The target is a PD-(D/E)XK endonuclease-like domain-containing protein from Coraliomargarita sinensis: MYAFMNVTAAAKLLSEQADLDLQWPETLPQAIYAINVPDVPSGDPLELGEDFHACLEAHLGGRWVSKDHYYSCSAVAEILRDLGLETKNFSTEVPVKRGHLVGKADIVAQDTEKKPWVVEIKTTQGRYALAPSTAEFCQLALYAGLMDKPDANLACIRINFKIGKVSVFIAQEKTAVLKIMNSVTPNFIEAA

The starting design is an 83-residue minibinder: MDSEEQIGDLTVERKGGILVVRKPNGISIILSKRFTEDDYEFFVEGFEYVLENTPFKSEEAKERAEQAYDLLKIAYKILKESQ

Computed backbone of the complex, before any changes:
Amino acid sequence: MYAFMNVTAAAKLLSEQADLDLQWPETLPQAIYAINVPDVPSGDPLELGEDFHACLEAHLGGRWVSKDHYYSCSAVAEILRDLGLETKNFSTEVPVKRGHLVGKADIVAQDTEKKPWVVEIKTTQGRYALAPSTAEFCQLALYAGLMDKPDANLACIRINFKIGKVSVFIAQEKTAVLKIMNSVTPNFIEAA
Amino acid sequence: MDSEEQIGDLTVERKGGILVVRKPNGISIILSKRFTEDDYEFFVEGFEYVLENTPFKSEEAKERAEQAYDLLKIAYKILKESQ
């Protein structure tokens, strides 16, 4: 074995392949809502995102979080609760390794009706409330497929550090998950 | 308090802290009960930007986006009248 590919990188490559036909908005959105959060930090987007993910994992695990991210983490926890995803029924930072693909899903869960969920947390400083990019959607779908949950609800929770909002977009796209898995299986999973 | 009702052809479901408004064709909008007018303006601006600037690859894709935008407006009206 000479190389593994990160799921995020694979998702970007898949999003650029026109024959997969996975472009937004054909995947909708199916759900939109937001929560205003006070006291959002400013700074380097990459550093803010990395700090937020660490703080969120701590918060959902009942540990101390930085004051800079407390309200944003609380908003994410509130969204998860509103969707029926209780902390005892979800895992964070879930390692996924299959064939040559390696990644870590932000949140994997079940709701009260036993429906599987894959949730990714994205940070942004953009002005508009945009639906997930094709690459962001592909990442969610790829995790669902790699974990053999093609029926999962796919959610993108977006933390906007410029305007102080936490929003969520939800989709369910079994056909897209299966297309993605057909595309990656020969080259990344079954290759010897 | 969980409830479900029909308003025209729309299914309106209230559970926990959310309102779900669903069309017969499966397009739906979910709003937090704490969704504000400021949130509404934020999402409306986003939808309008997407509808004006997206090179939709099919007429069906554009129609689904337009239906979602229209449903957001209806869902917000329902939310306001419920409160």

The binder's fourth strand runs beside the target strand carrying I32, Y33 and A34. Its first helix lies across that strand, the target loop from R127 to L130, and target K165. At the edges, the binder reaches target E78, D82 and the stretch from D21 to E26. All structures and outcomes here are computed predictions, not laboratory measurements.

## Trial 1: Positions 35, 42 and 58

What do F35D, F42H and S58E do together? Binder F42, in the first helix, rests against target Y128, A129, I163 and K165. Loop residues F35 and S58 only graze target A34 and E26, respectively.

Result: The variant ranks worse and has no reliable placement on the target. Making both phenylalanines polar may sacrifice hydrophobic contact, though no substitution can be singled out.

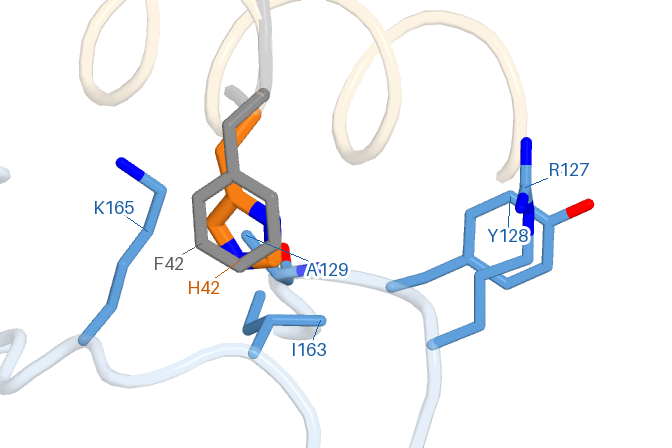
F42H near target Y128, A129 and K165, overlaid on the earlier design's pose, with the old side chain gray, the new one orange and target residues blue. The close-ups each come from a single predicted structure, whose polar contacts are dashed; the description keeps to bonds found in a majority of the models.

## Trial 2: Positions 28 and 30

How does the fourth strand respond to S28A and I30D? Binder S28 brushes target P29, Q30 and A31, while I30 contacts target A31 and forms a backbone hydrogen bond with target I32.

Result: The pair is expected to hurt, and the binding position becomes uncertain. Aspartate forms strands poorly and is costly to bury, making I30D the likelier cause.

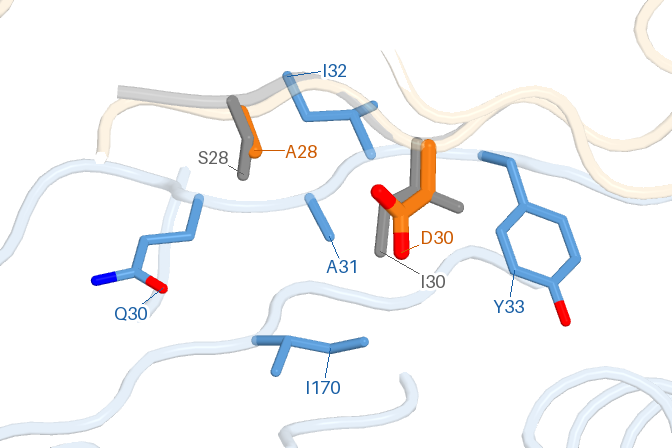
I30D and S28A beside target Q30 through Y33, overlaid on the earlier design's pose.

## Trial 3: Positions 34 and 43

What follows from R34I and F43I? Binder R34, in a loop, forms a salt bridge with target E78. Helix residue F43 sits among target I32, Y33, A34, A129, S167 and F169.

Result: Binding is predicted to be weaker, with no dependable pose. Isoleucine cannot make the salt bridge, and its branching near the backbone may fit poorly at 43.

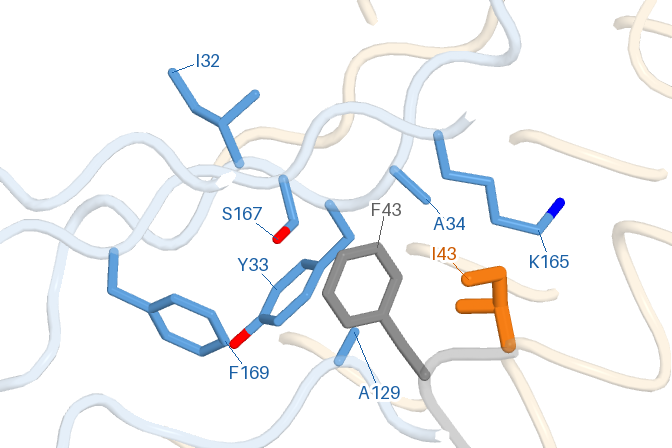
F43I among target I32, A34, A129 and F169.

## Trial 4: Positions 29, 45 and 49

What about I29Y, E45L and Y49N? Strand residue I29 touches target I32. In the helix, E45 pairs with target R127 and leans on Y128, while Y49 contacts target Y128 and L130.

Result: The ranking is about unchanged, so the start remains the running best. Y29 still meets target I32, L45 gives up the salt bridge, and N49 loses target L130 but hydrogen-bonds to Y128. Binder F42 gains contact with target R127 and a backbone bond to A129, so gains may offset losses.

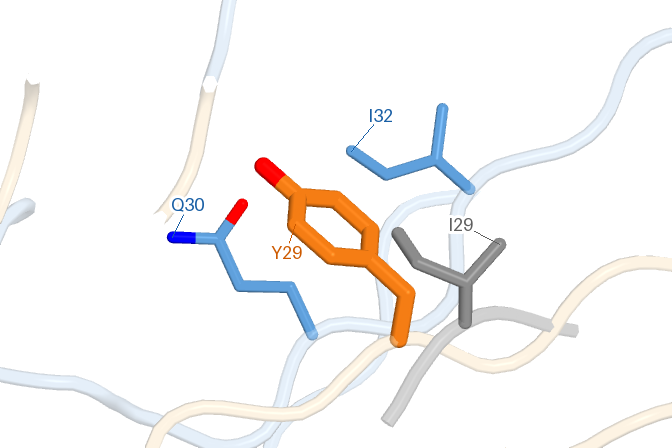
I29Y beside target Q30 and I32.

## Trial 5: Positions 31, 42 and 50

How do L31R, F42I and V50M fare? Strand residue L31 skims target I32 and Y33, F42 occupies its patch between target Y128 and K165, and helix residue V50 touches target W24.

Result: This variant ranks worse and cannot be placed with confidence. Losing the ring at 42 or adding charge at 31 could be responsible, but the effects are entangled.

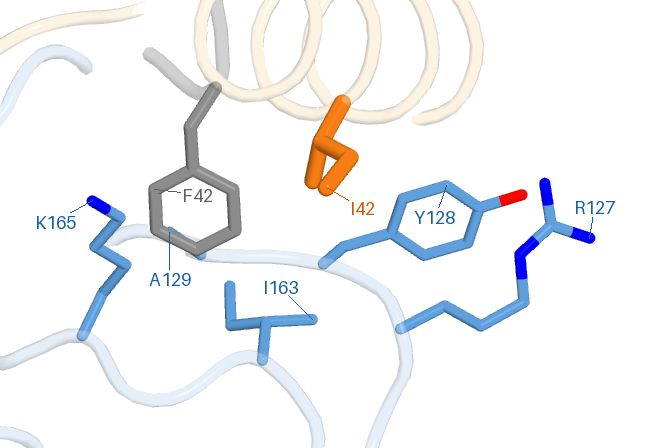
F42I near target Y128, A129, I163 and K165.

## Trial 6: Positions 42 and 43

What happens with F42W and F43L? These helix neighbors cover adjoining target surfaces, F42 around Y128 and I163, and F43 around I32 and F169.

Result: The design is predicted to bind far more tightly and becomes the running best. W42 keeps the old contacts and hydrogen-bonds to the backbone of target R127, while L43 retains only target I32. The pose shifts, bringing binder F47, V50 and R64 to target L28, T27 and E26, respectively. Tryptophan offers a broad ring with a hydrogen-bond donor, and the smaller leucine may let the helix resettle. The two share the credit.

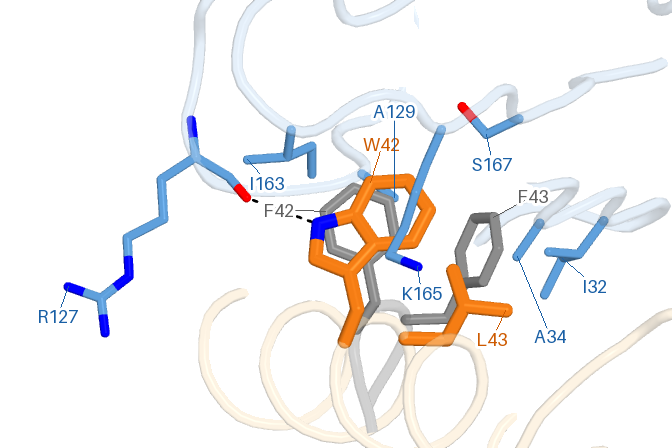
F42W and F43L with target I32, R127, A129 and K165.

## Trial 7: Position 39

What does D39Y do alone? Binder D39, early in the first helix, forms a salt bridge with target K165.

Result: It ranks far worse, leaving no trustworthy pose. The salt bridge is no longer possible, but bulk may matter more: a tyrosine ring could crowd the neighboring target strands.

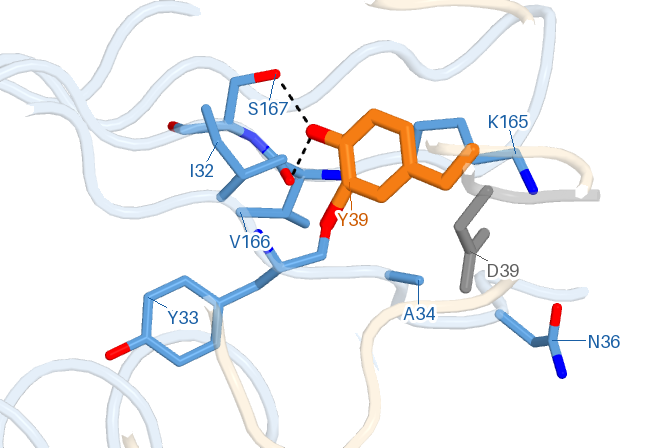
D39Y near target A34, N36 and K165.

## Trial 8: Positions 32, 39 and 46

What comes of S32P, D39N and G46S? Strand residue S32 touches target Y33, D39 pairs with target K165, and helix residue G46 scarcely reaches target Y128.

Result: The trio is expected to help, and all three enter the running best. P32 contacts target I32 and Y33, and N39 hydrogen-bonds to target K165, so a charge at 39 appears dispensable. S46 nestles against target Y128 and A129 and bonds to the A129 backbone, plausibly filling space that glycine left empty. Binder V50 loses target T27. Individual contributions remain unresolved.

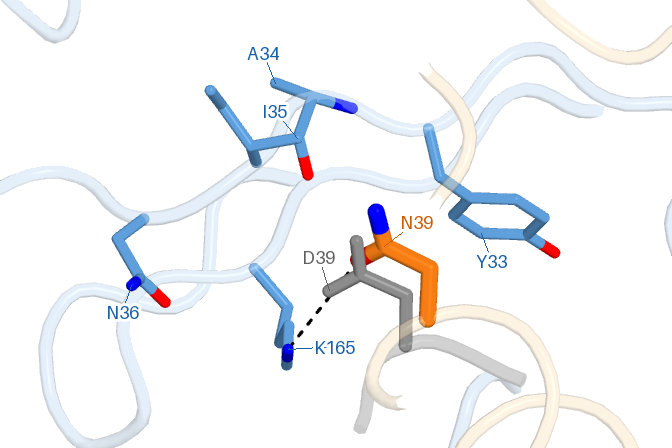
D39N beside target A34, N36 and K165.

## Trial 9: Position 56

How does F56R compare? Binder F56 sits in a loop and now rests on target T27.

Result: Predicted binding barely changes, and F56 stays. Arginine only brushes target T27, suggesting that this peripheral contact contributes little.

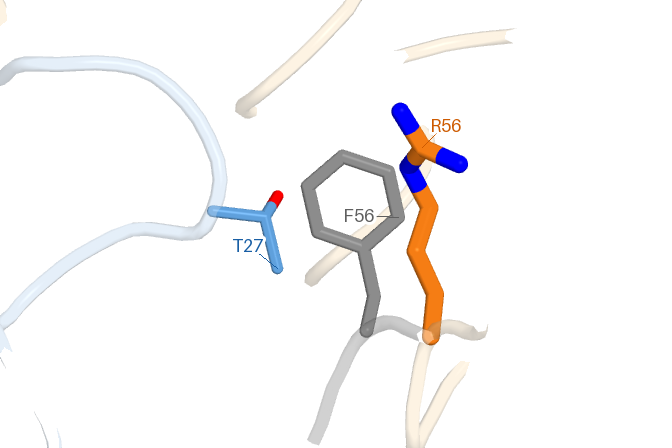
F56R next to target T27.

## Trial 10: Positions 36, 47 and 57

What is the effect of T36W, F47I and K57T? Loop residue T36 has no lasting target contact, and helix residue F47 lies against target L28 and P29. Loop residue K57 pairs with target D21 and touches Q23.

Result: Much weaker binding is predicted. W36 finds no steady partner, I47 keeps only target L28, and T57 loses the salt bridge and hardly reaches target Q23. These losses may add up, or the binder's own fold may suffer.

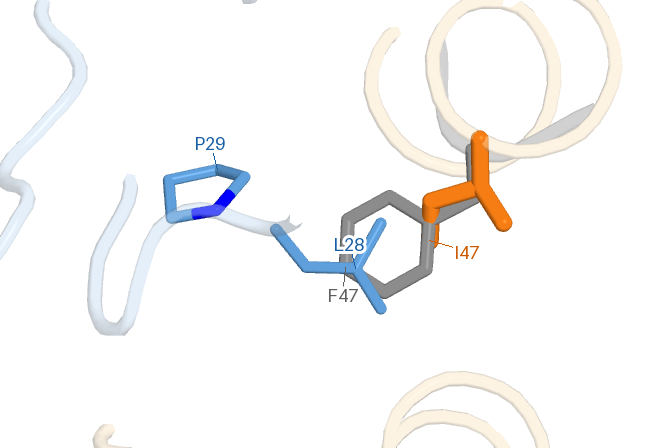
F47I beside target L28 and P29.

## Trial 11: Position 50

What does V50M do without its trial 5 companions? Helix residue V50 currently contacts target L28.

Result: It ranks better and joins the running best. The longer, flexible methionine reaches target L130 and A131, a nonpolar surface that probably suits it. Binder I29 and I30 regain their contact and backbone bond with target I32, and R34 touches target I35. The gain comes despite binder F47 leaving target L28 and the loss of salt bridges to target D21 and E26.

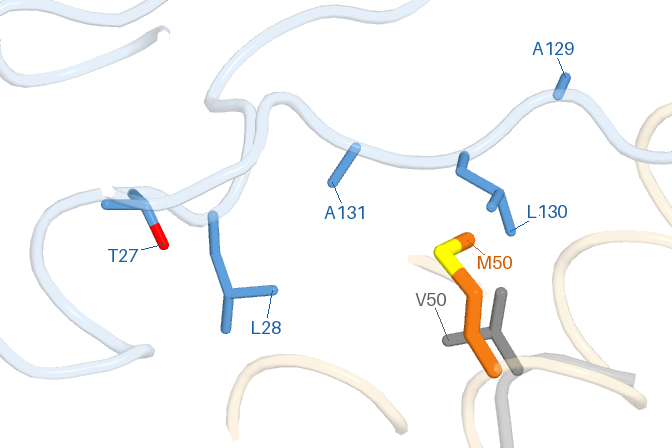
V50M with target L28, L130 and A131.

## Trial 12: Positions 4, 10 and 28

How about E4K, L10I and S28A? Binder E4 and L10, in the first two strands, make no sustained target contact. S28 shares backbone bonds with target Q30 and A31, and its hydroxyl bonds to the Q30 backbone.

Result: The variant ranks about level and is not kept. K4 and I10 remain unengaged, A28 retains only the backbone bond to target Q30, and binder K57 regains target D21. The hydroxyl seems optional, which strengthens suspicion of I30D in trial 2.

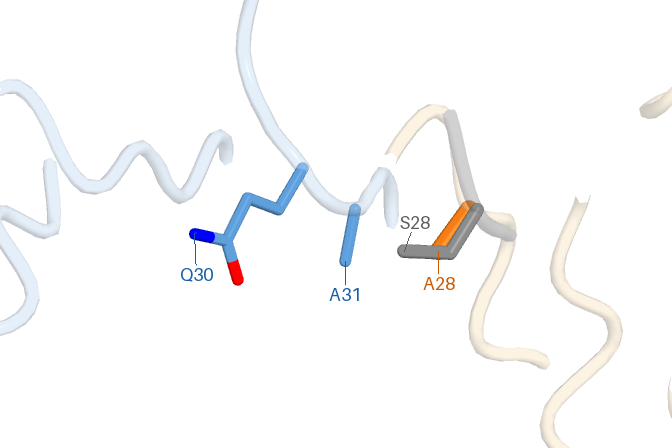
S28A beside target Q30 and A31.

## Trial 13: Position 31

What does L31Y bring to the fourth strand? Binder L31 makes only glancing contact with target I32.

Result: The substitution is expected to hurt. Y31 merely grazes target I32 and Y33. Binder M50 and A65 gain target W24, while R34 loses target I35 and W42 loses target V166. The ring may disturb the binder's own packing, though the contacts give no clear explanation.

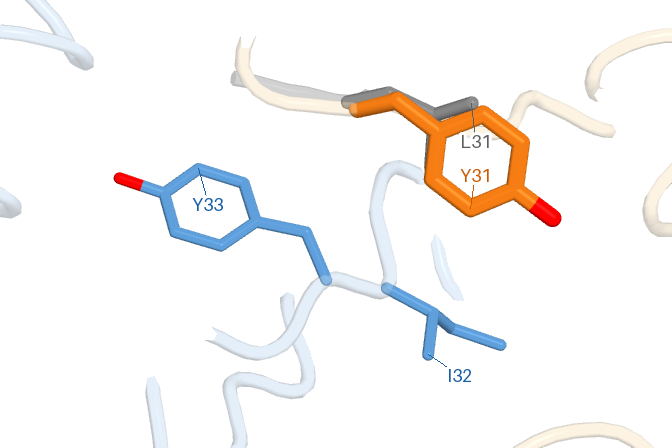
L31Y near target I32 and Y33.

## Trial 14: Positions 34, 35 and 43

What changes with R34M, F35L and L43Y? Binder R34 now forms salt bridges with target E78 and D82, hydrogen-bonds to Y33 and touches I35. F35 rests on target A34, and L43 on target I32 and A34.

Result: The combination ranks worse. M34 and L35 make no steady contact, and Y43 keeps only target I32. Binder N39 bonds to target K165, but S28, I30 and P32 each lose an interaction along the strand. Removing arginine from an acidic patch is a plausible cause, although it is not isolated.

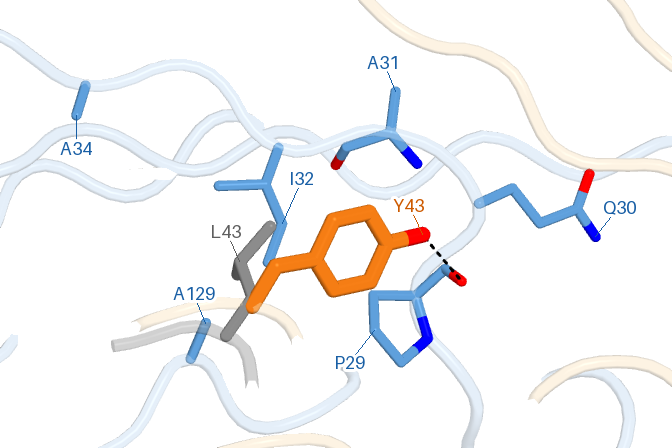
L43Y near target I32, A34 and A129.

## Trial 15: Positions 27 and 64

What do I27V and R64A do? Strand residue I27 brushes target Q30, and R64, in the second helix, lightly touches target P25 and L28.

Result: Little change in binding is expected, so neither is adopted. V27 skims target L28 through Q30, and A64 skims target P25 and Q30. Both positions seem marginal in this pose.

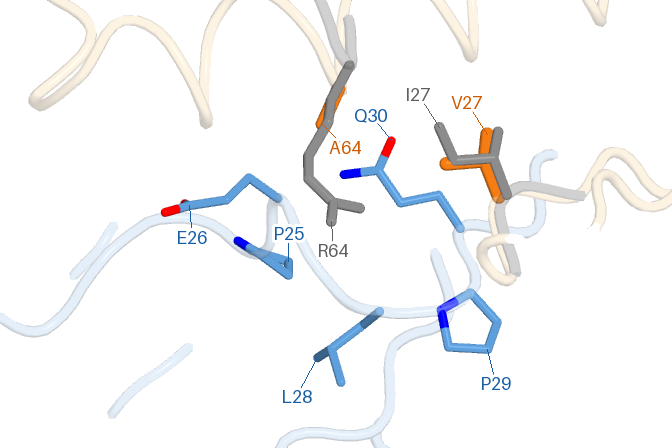
R64A and I27V near target P25, L28 and Q30.

## Trial 16: Positions 29 and 31

How do I29Y and L31M work together? In the binder's fourth strand, I29 presses against target I32, and L31 just reaches it.

Result: The pair is predicted to bind more weakly. Y29 keeps target I32 and hydrogen-bonds to its backbone, while M31 grazes target Y33. However, binder I30 loses its backbone bond to target I32, and N39 its bond to target N36. Strand pairing may be disrupted. Since I29Y was tolerated in trial 4, L31M or the changed background may be responsible.

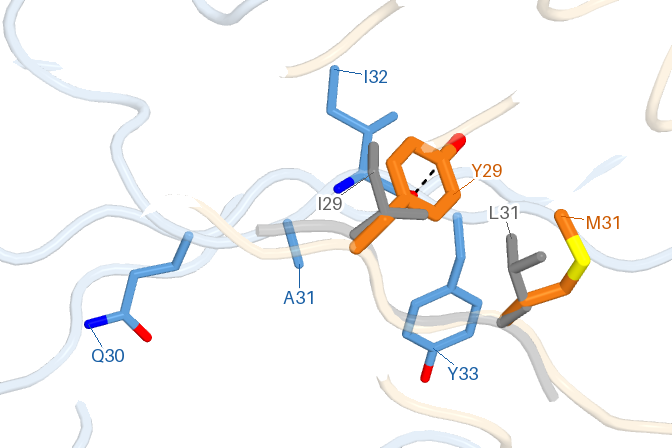
I29Y and L31M along target Q30 through Y33.

## Trial 17: Positions 28 and 39

What is the outcome of S28H and N39V? Binder S28 hydrogen-bonds with target Q30 and A31. N39 now contacts target A34 and I35 and bonds to N36.

Result: The ranking holds about steady, and the running best stands. H28 makes backbone bonds with target Q30 and I32, and V39 fits against target A34, I35, N36 and K165. Binder T36 and D38 pick up bonds to target N36, while R34 loses target I35 and W42 loses target A34. Compact size may matter more than polarity at 39.

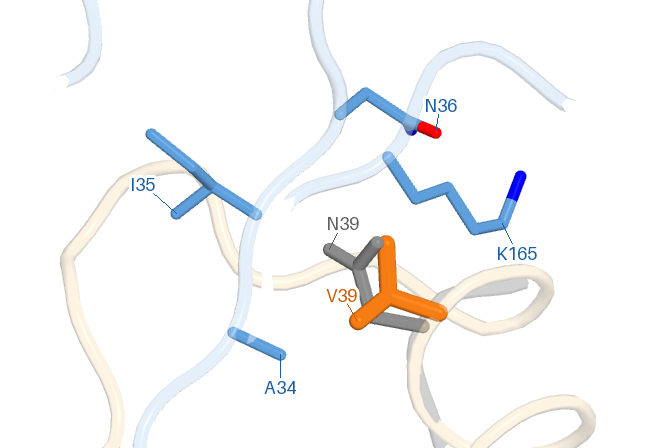
N39V among target A34, I35, N36 and K165.

## What this target wants

The overall best comes from trial 11 and carries S32P, D39N, F42W, F43L, G46S and V50M. It ranks far better than the start, with a confidently predicted interface.

Its sequence is: MDSEEQIGDLTVERKGGILVVRKPNGISIILPKRFTEDNYEWLVESFEYMLENTPFKSEEAKERAEQAYDLLKIAYKILKESQ

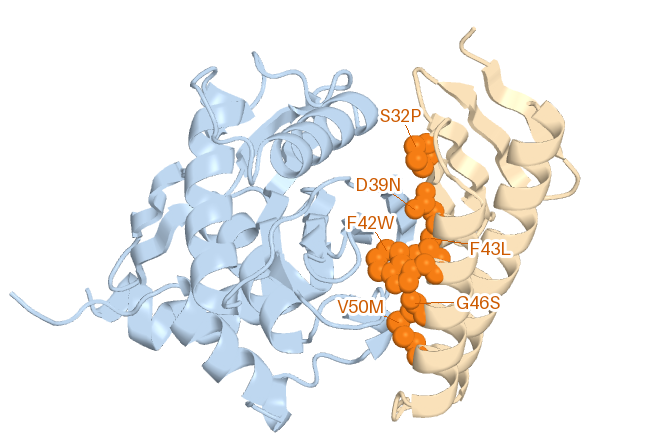
The final complex, with the target pale blue, the binder pale orange and side chains that differ from the start as orange spheres.

The predictions favor a binder strand paired with target Q30 through I32, with isoleucine at 30 and leucine at 31. Every variant replacing either ranks worse, though only L31Y is tested alone. Proline is accommodated at 32, and arginine at 34 complements target E78 and D82.

On the first helix, they favor tryptophan at 42, between target Y128, I163 and K165, paired with leucine at 43 against target I32. A small serine at 46 can bond to the target A129 backbone, and methionine at 50 reaches target L130 and A131. Position 39 accepts compact aspartate, asparagine or valine.

Avoid tyrosine at 31 or 39. On evidence from combined substitutions, also be wary of aspartate at 30, removing R34, or shrinking the rings at 42 and 47. Binder positions 4, 10, 27, 28, 56 and 64 appear more forgiving.